# Reading a nanobody interface, mutant by mutant

The starting design is a 125-residue nanobody (VHH), modelled with its CDR3 lying along a loop of a carbohydrate-binding protein from a Bacillota bacterium.

Target sequence: MQDVFVDGRIAVKPMPVYQGRRATVKYKGLLAQSGAQKVYMHVGYGQDWKNSTDIPMSYVGGQCWQTDVTIDGTDRLNFCFRDNGGNWDNNWGMNWAVEIL

Starting nanobody: QVQLVESGGGSVQAGGSLRLSCVASGDTSSLGIMGWFRQAPGKEREGVAALIVSSGTTYYADSVKGRFTVSLDNAKNTVYLQMNSLKPEDTALYYCAAARSPLLRSPGYDGIDYWGQGTQVTVSA

Numbering runs sequentially along each chain rather than by an antibody scheme, and residues belong to the nanobody unless marked as the target's. The structures and the effects on binding are all computational judgments about a predicted interface, not measurements.

Target W92 sits among I33, F37, A50, A97 and I112, hydrogen-bonded to the backbones of W36 and A49. In CDR3, L103 rests against target L30, L31, N87 and D89, L104 pairs backbones with target W88, and the backbone of S106, P107 and G108 bonds to target N90. In CDR2, I52 meets target L30 and Y59 meets target R9.

Each mutant is compared with its parent, the best design so far.

## A97V

Before A97V goes on an order sheet, is it predicted to hurt binding?

Result: No, the prediction is essentially neutral, and the parent stays. A97 in CDR3 lies against target W92. Valine is larger, yet it only grazes that tryptophan, and F37 loses its own contact there. The added bulk buys no extra packing.

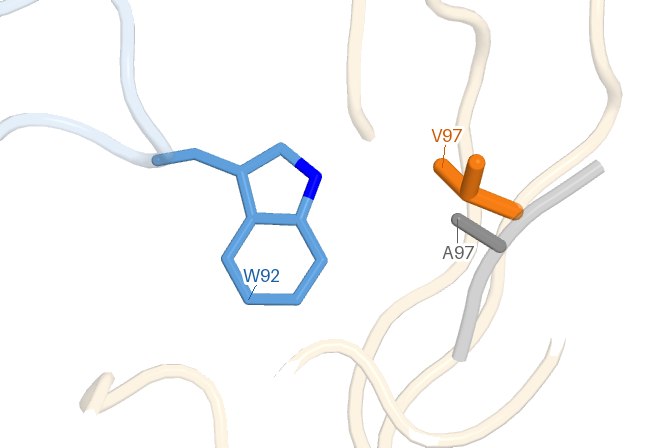
A97V beside target W92, with the old side chain gray, the new one orange and the target blue. Each close-up shows one of several predicted models, with close polar atoms joined by dashes; the text goes by what most predictions agree on, which may be fewer bonds.

## L104I/S106T/I112V

Is L104I/S106T/I112V expected to weaken binding?

Result: Yes, predicted binding weakens, so the parent is kept. L104 and S106 make backbone bonds to target W88 and N90, respectively, and I112 touches target W92. The mutant cannot be placed reliably. Branching close to the backbone at 104 and 106 might strain CDR3, but no single mutation can be blamed.

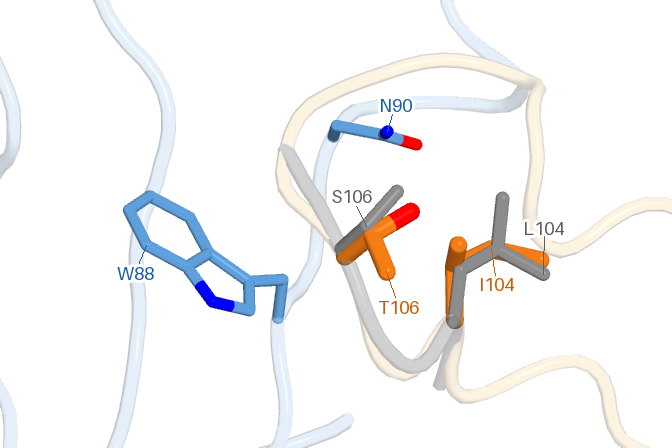
L104I and S106T with target W88 and N90.

## G35V/L104I/I112F

Does G35V/L104I/I112F strengthen predicted binding to the target?

Result: No, modelled binding gets weaker, and the mutant is dropped. In the parent, G35 of CDR1 skims target W92, I112 rests on it, and L104 pairs with target W88. Valine and phenylalanine could crowd the space around target W92, though without a dependable mutant pose this is conjecture.

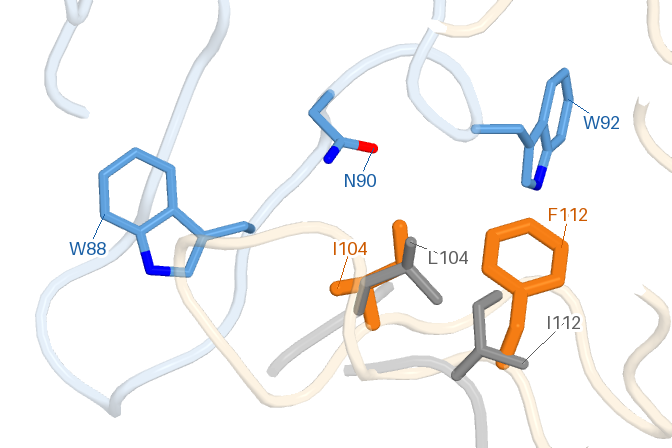
L104I and I112F with target W88, N90 and W92.

## I33F/S106L

Before ordering I33F/S106L, should we expect it to hurt binding?

Result: Yes, predicted binding suffers badly, and the parent stands. I33 in CDR1 contacts target W92, while the S106 backbone bonds to target N90. Both replacements are bulkier and may fit poorly, but the modelled complex is too uncertain to show what either does.

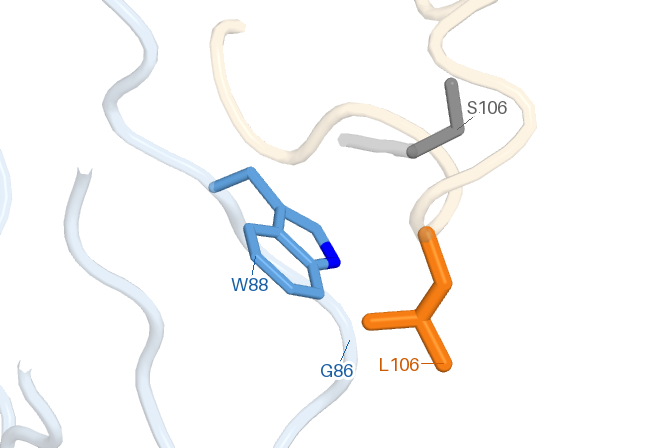
S106L, overlaid on the parent's pose, with target G86 and W88.

## L103F

Does L103F weaken binding in the model?

Result: No, it strengthens predicted binding, and this mutant becomes the parent. Phenylalanine keeps leucine's contacts with target L30, L31 and N87 and trades target D89 for W88. A broad aromatic ring plausibly suits this largely hydrophobic patch better.

Nearby, R105 exchanges a hydrogen bond to target N87 for a backbone bond to target W88, and P107 gains contact with target C80.

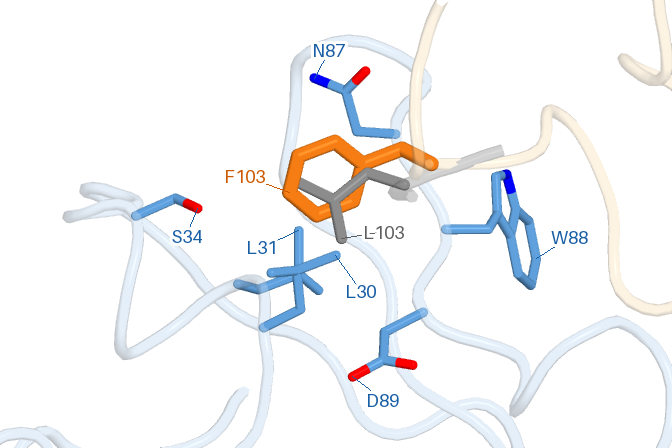
L103F among target L30, L31, N87, W88 and D89.

## I33Y/P107R/G111S

Is I33Y/P107R/G111S predicted to strengthen binding?

Result: Yes, computed binding strengthens, and all three mutations carry forward. Y33 still lies against target W92 and adds a hydrogen bond to its backbone. R107 retains proline's contact with target W88 and backbone bonds to target N90 and N95. It leaves target C80 but reaches target W49 and H42, hydrogen-bonding to the histidine.

Position 111 has no lasting contact before or after, and P102 slips off target L30. The new polar contacts may explain the gain, but their contributions cannot be separated.

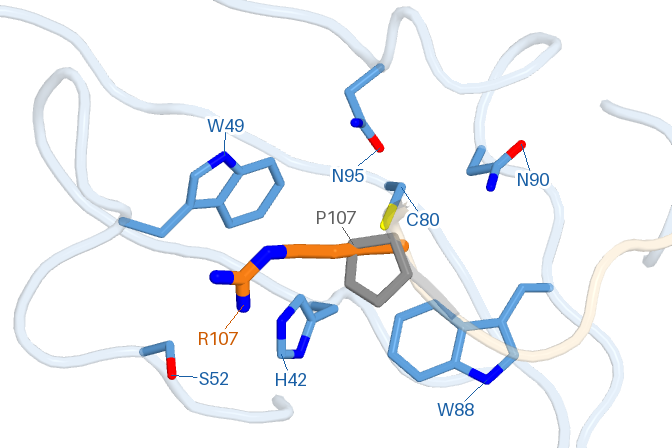
P107R with target H42, W49, C80, W88, N90 and N95.

## G108P

Before G108P is ordered, does the model say it hurts binding?

Result: Yes, predicted binding suffers greatly, so glycine stays. The G108 backbone in CDR3 bonds to target N90, whereas the mutant finds no convincing pose. Proline lacks a backbone NH and cannot adopt many of glycine's conformations, and either limitation could disrupt this stretch.

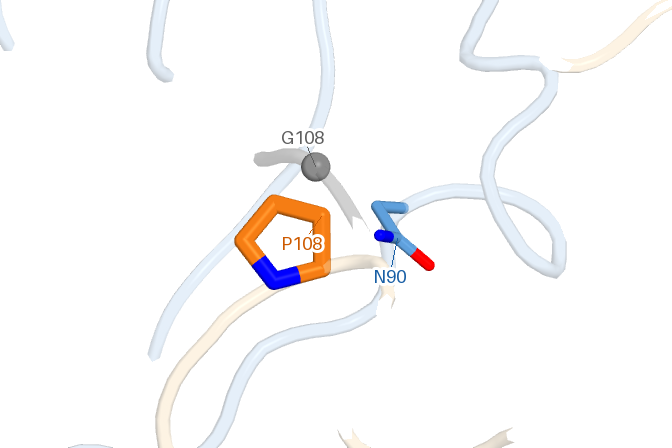
G108P next to target N90.

## Y33F/Y59V/R105N

Does Y33F/Y59V/R105N weaken predicted binding?

Result: Yes, by a large computed margin, and the parent is retained. F33 still touches target W92 but lacks the hydroxyl to bond with its backbone. V59 contacts target W92 and M94 instead of target R9. N105 keeps the backbone bond to target W88 but loses arginine's bonds to target G86 and N87. Any of these losses could contribute.

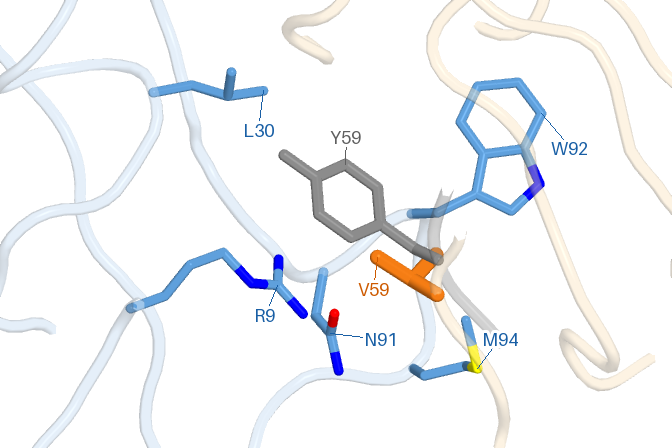
Y59V with target R9, W92 and M94.

## S29F/P102L

Does S29F/P102L strengthen modelled binding?

Result: Yes, predicted binding improves, making this the new parent. Where P102 in CDR3 only brushes target L30, leucine settles against target W92 and bonds to it through the backbone. F37 also gains contact with target G93. Position 29 in CDR1 makes no consistent contact in either form, so the structure points toward P102L, although neither mutation is tested alone.

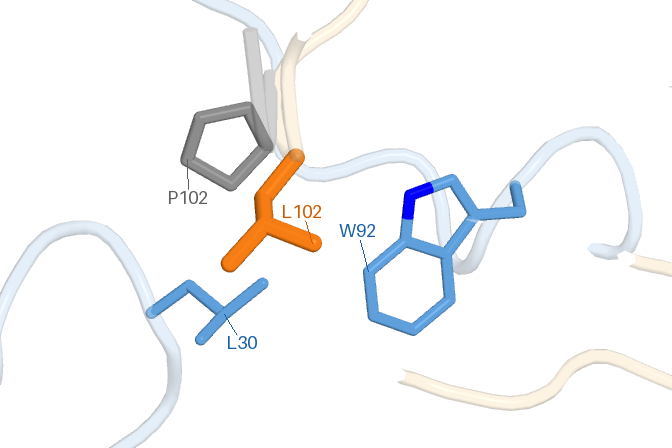
P102L with target L30 and W92.

## Y33F/L102Y/F103S

Before Y33F/L102Y/F103S joins an order, is it expected to hurt binding?

Result: Yes, modelled binding suffers severely, and the mutant is set aside. In the parent, Y33 and L102 touch target W92, and F103 covers target L30, L31, N87 and W88. No trustworthy mutant pose emerges. A small, polar serine would probably leave that patch uncovered, though the other mutations may also matter.

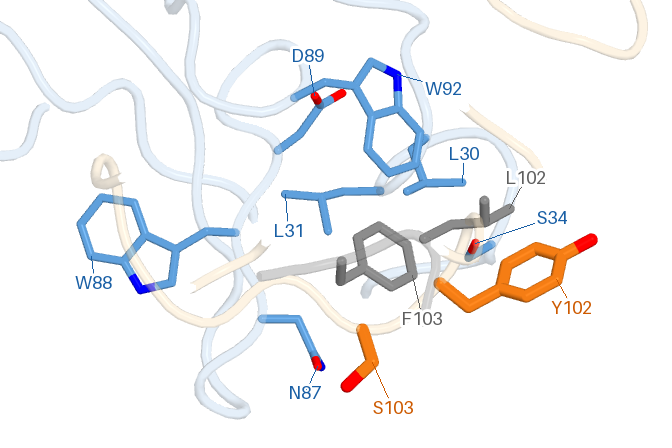
F103S and L102Y with target L30, L31, N87, W88 and W92.

## Y59M/R107Q

Is Y59M/R107Q predicted to weaken binding?

Result: Yes, computed binding falls sharply, so the parent stays. Y59 now lies against target D7, R9 and W92, whereas methionine meets only target M94. Q107 keeps arginine's packing and bonds to target W49, but loses the bonds to target H42 and N90.

Contacts around target W92 also shift: F37 and I112 gain packing, I52 loses it, and L102 loses its backbone bond. Either mutation could be responsible.

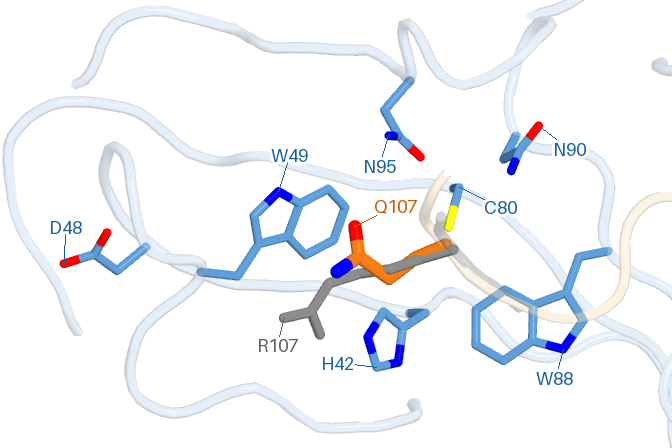
R107Q with target H42, W49, W88, N90 and N95.

## F103Y/R107P

Is F103Y/R107P expected to strengthen binding?

Result: No, predicted binding gets much weaker, and neither mutation is kept. The mutant's placement is uncertain, so only the parent offers clues. Tyrosine would bring a hydroxyl toward the greasy surface of target L30 and L31, and proline is probably too short to replace arginine at target H42 and W49.

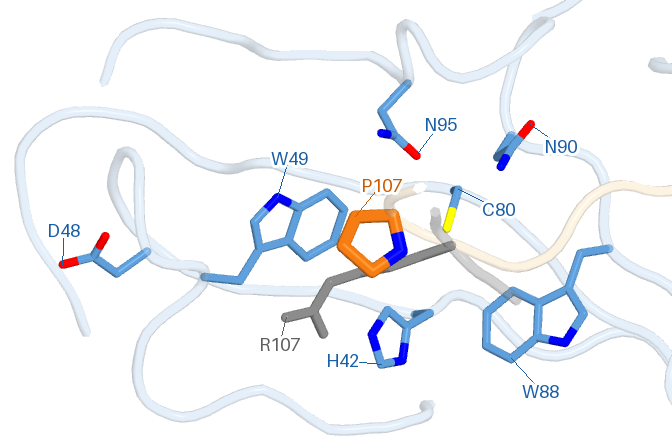
R107P with target H42, W49, C80 and W88.

## Y59M/S106F

Before we order Y59M/S106F, is it predicted to hurt binding?

Result: Yes, computed binding suffers heavily, leaving the parent in place. M59 touches target W92 and M94 but gives up target D7 and R9. F106 preserves the backbone bond to target N90 and adds packing against target W88.

W36, F37 and A49 regain contacts with target W92, while I52's packing and L102's bond there disappear. Both mutants carrying Y59M fare poorly, which casts suspicion on it without isolating it.

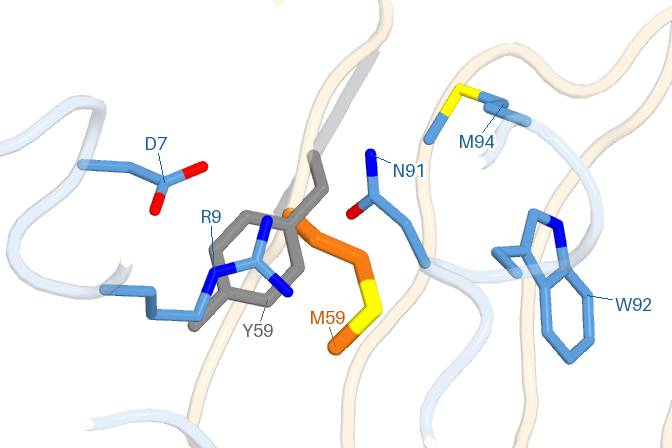
Y59M with target D7, R9, W92 and M94.

## A50Y/Y59H

Does A50Y/Y59H weaken computed binding?

Result: Yes, predicted binding weakens, and this CDR2 pair is dropped. A50 touches only target W92, while tyrosine also reaches target N91 and M94 and hydrogen-bonds to target R9 and N91. H59 bonds to target R9 but loses target D7 and W92.

I52 moves from target W92 to L30, and L102 loses its backbone bond. The rearrangement may cost more than the new bonds return, but the contacts do not clearly explain the decline.

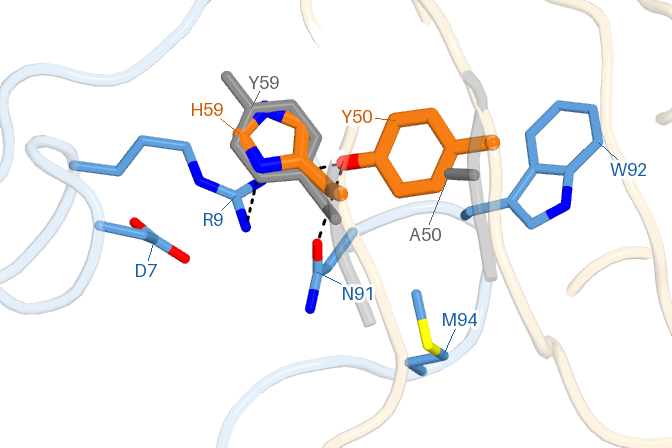
A50Y and Y59H with target D7, R9, N91, W92 and M94.

## Y59L/S106T/R107K

Does Y59L/S106T/R107K strengthen binding in the model?

Result: No, predicted binding is far weaker, and the parent remains. L59 makes only glancing contacts where tyrosine rests on target D7, R9 and W92. T106 keeps its backbone bond. K107 preserves arginine's charge and packing but loses the bonds to target H42 and N90, and contacts around target W92 reshuffle again. Charge alone may be insufficient at 107, though the accompanying mutations cloud that inference.

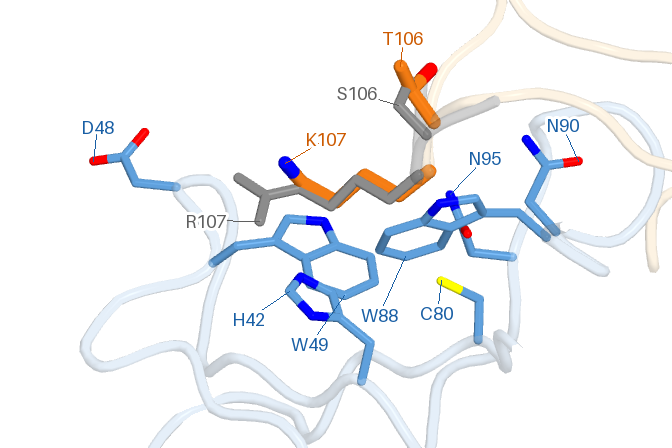
R107K and S106T with target H42, W49, W88, N90 and N95.

## M34V/A99L/S106P

Before M34V/A99L/S106P goes on order, should we expect binding to suffer?

Result: Yes, modelled binding drops steeply, and the mutant is discarded. Neither M34 in CDR1 nor A99 in CDR3 consistently touches the target, while the S106 backbone bonds to target N90. Proline could distort that segment, but there is no reliable pose to confirm it.

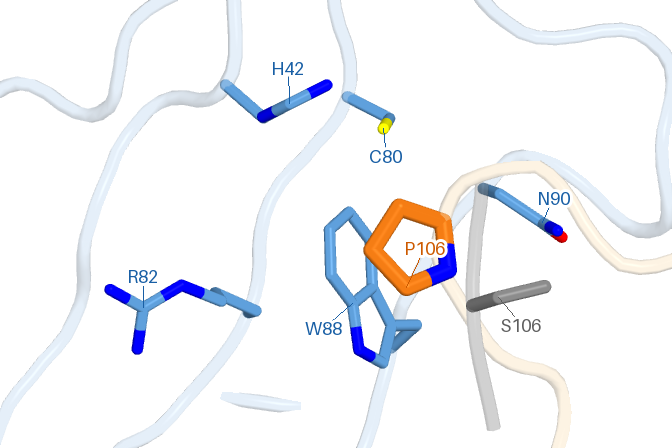
S106P, overlaid on the parent's pose, with target H42, C80, R82, W88 and N90.

## A99L

Does A99L alone weaken predicted binding?

Result: No, it strengthens modelled binding and is carried forward. Leucine reaches target W92, where alanine has no stable contact, and probably helps bury the ring. W36 and F37 regain contacts with that tryptophan as I52 and Y59 release it, and Y33 picks up target L30.

The previous mutant's decline therefore likely comes from M34V, S106P or the combination. A useful mutation can hide in a poor set.

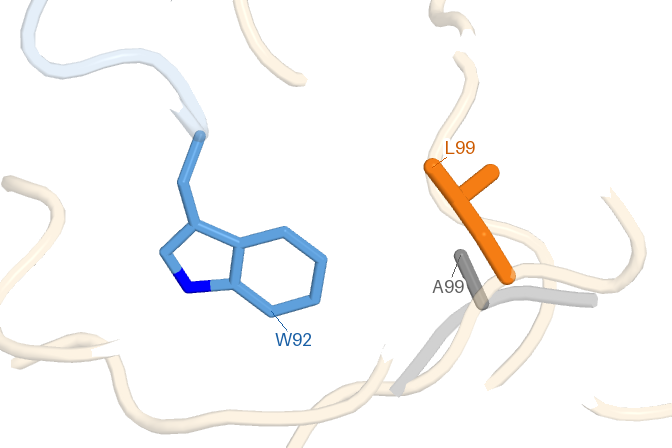
A99L beside target W92.

## Y59H/L102M/R107P

Is Y59H/L102M/R107P predicted to strengthen binding?

Result: No, computed binding gets much weaker, and the parent is kept. H59 stays on target R9 and adds a hydrogen bond, while M102 touches target L30 as L102 now does. P107 loses target H42, W49 and N95, retaining only target W88 and N90. Y33, F103 and L104 also shed contacts. The loss of arginine looks the likeliest cause, though it is not isolated.

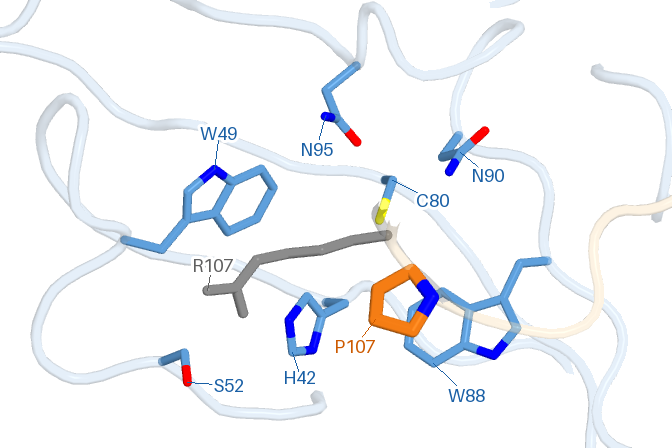
R107P with target H42, W49, W88, N90 and N95.

## The final design

The best design is the A99L mutant, which carries S29F/I33Y/A99L/P102L/L103F/P107R/G111S relative to the start. Its predicted binding is far better than the starting design's, and its interface is modelled with confidence.

Final sequence: QVQLVESGGGSVQAGGSLRLSCVASGDTFSLGYMGWFRQAPGKEREGVAALIVSSGTTYYADSVKGRFTVSLDNAKNTVYLQMNSLKPEDTALYYCAALRSLFLRSRGYDSIDYWGQGTQVTVSA

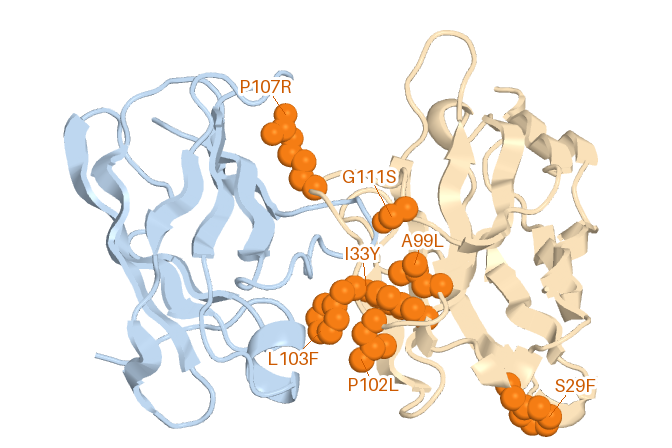
The final complex, with the target pale blue, the nanobody pale orange and side chains that differ from the start as orange spheres.

## What this target wants from a binder

The predictions favor a snug, mostly hydrophobic pocket for target W92, lined by Y33, F37, A50, A97, L99 and I112. They also favor phenylalanine at 103, spanning target L30, L31 and W88. L99 and F103 have the clearest support, since each improves predicted binding on its own.

Arginine at 107, reaching target H42 and W49, and tyrosine at 59, against target R9, appear preferred: every mutant replacing either fares worse, although always alongside other mutations. Y33 and L102 likewise arrive in groups, and F29 and S111 may be passengers.

Finally, the predictions favor preserving the backbone bonds from residues 104–108 to target W88 and N90, with L104, S106 and G108 intact. They argue directly against proline at 108 and, more tentatively, against a small polar residue at 103 or added bulk at 35, 50 and 112.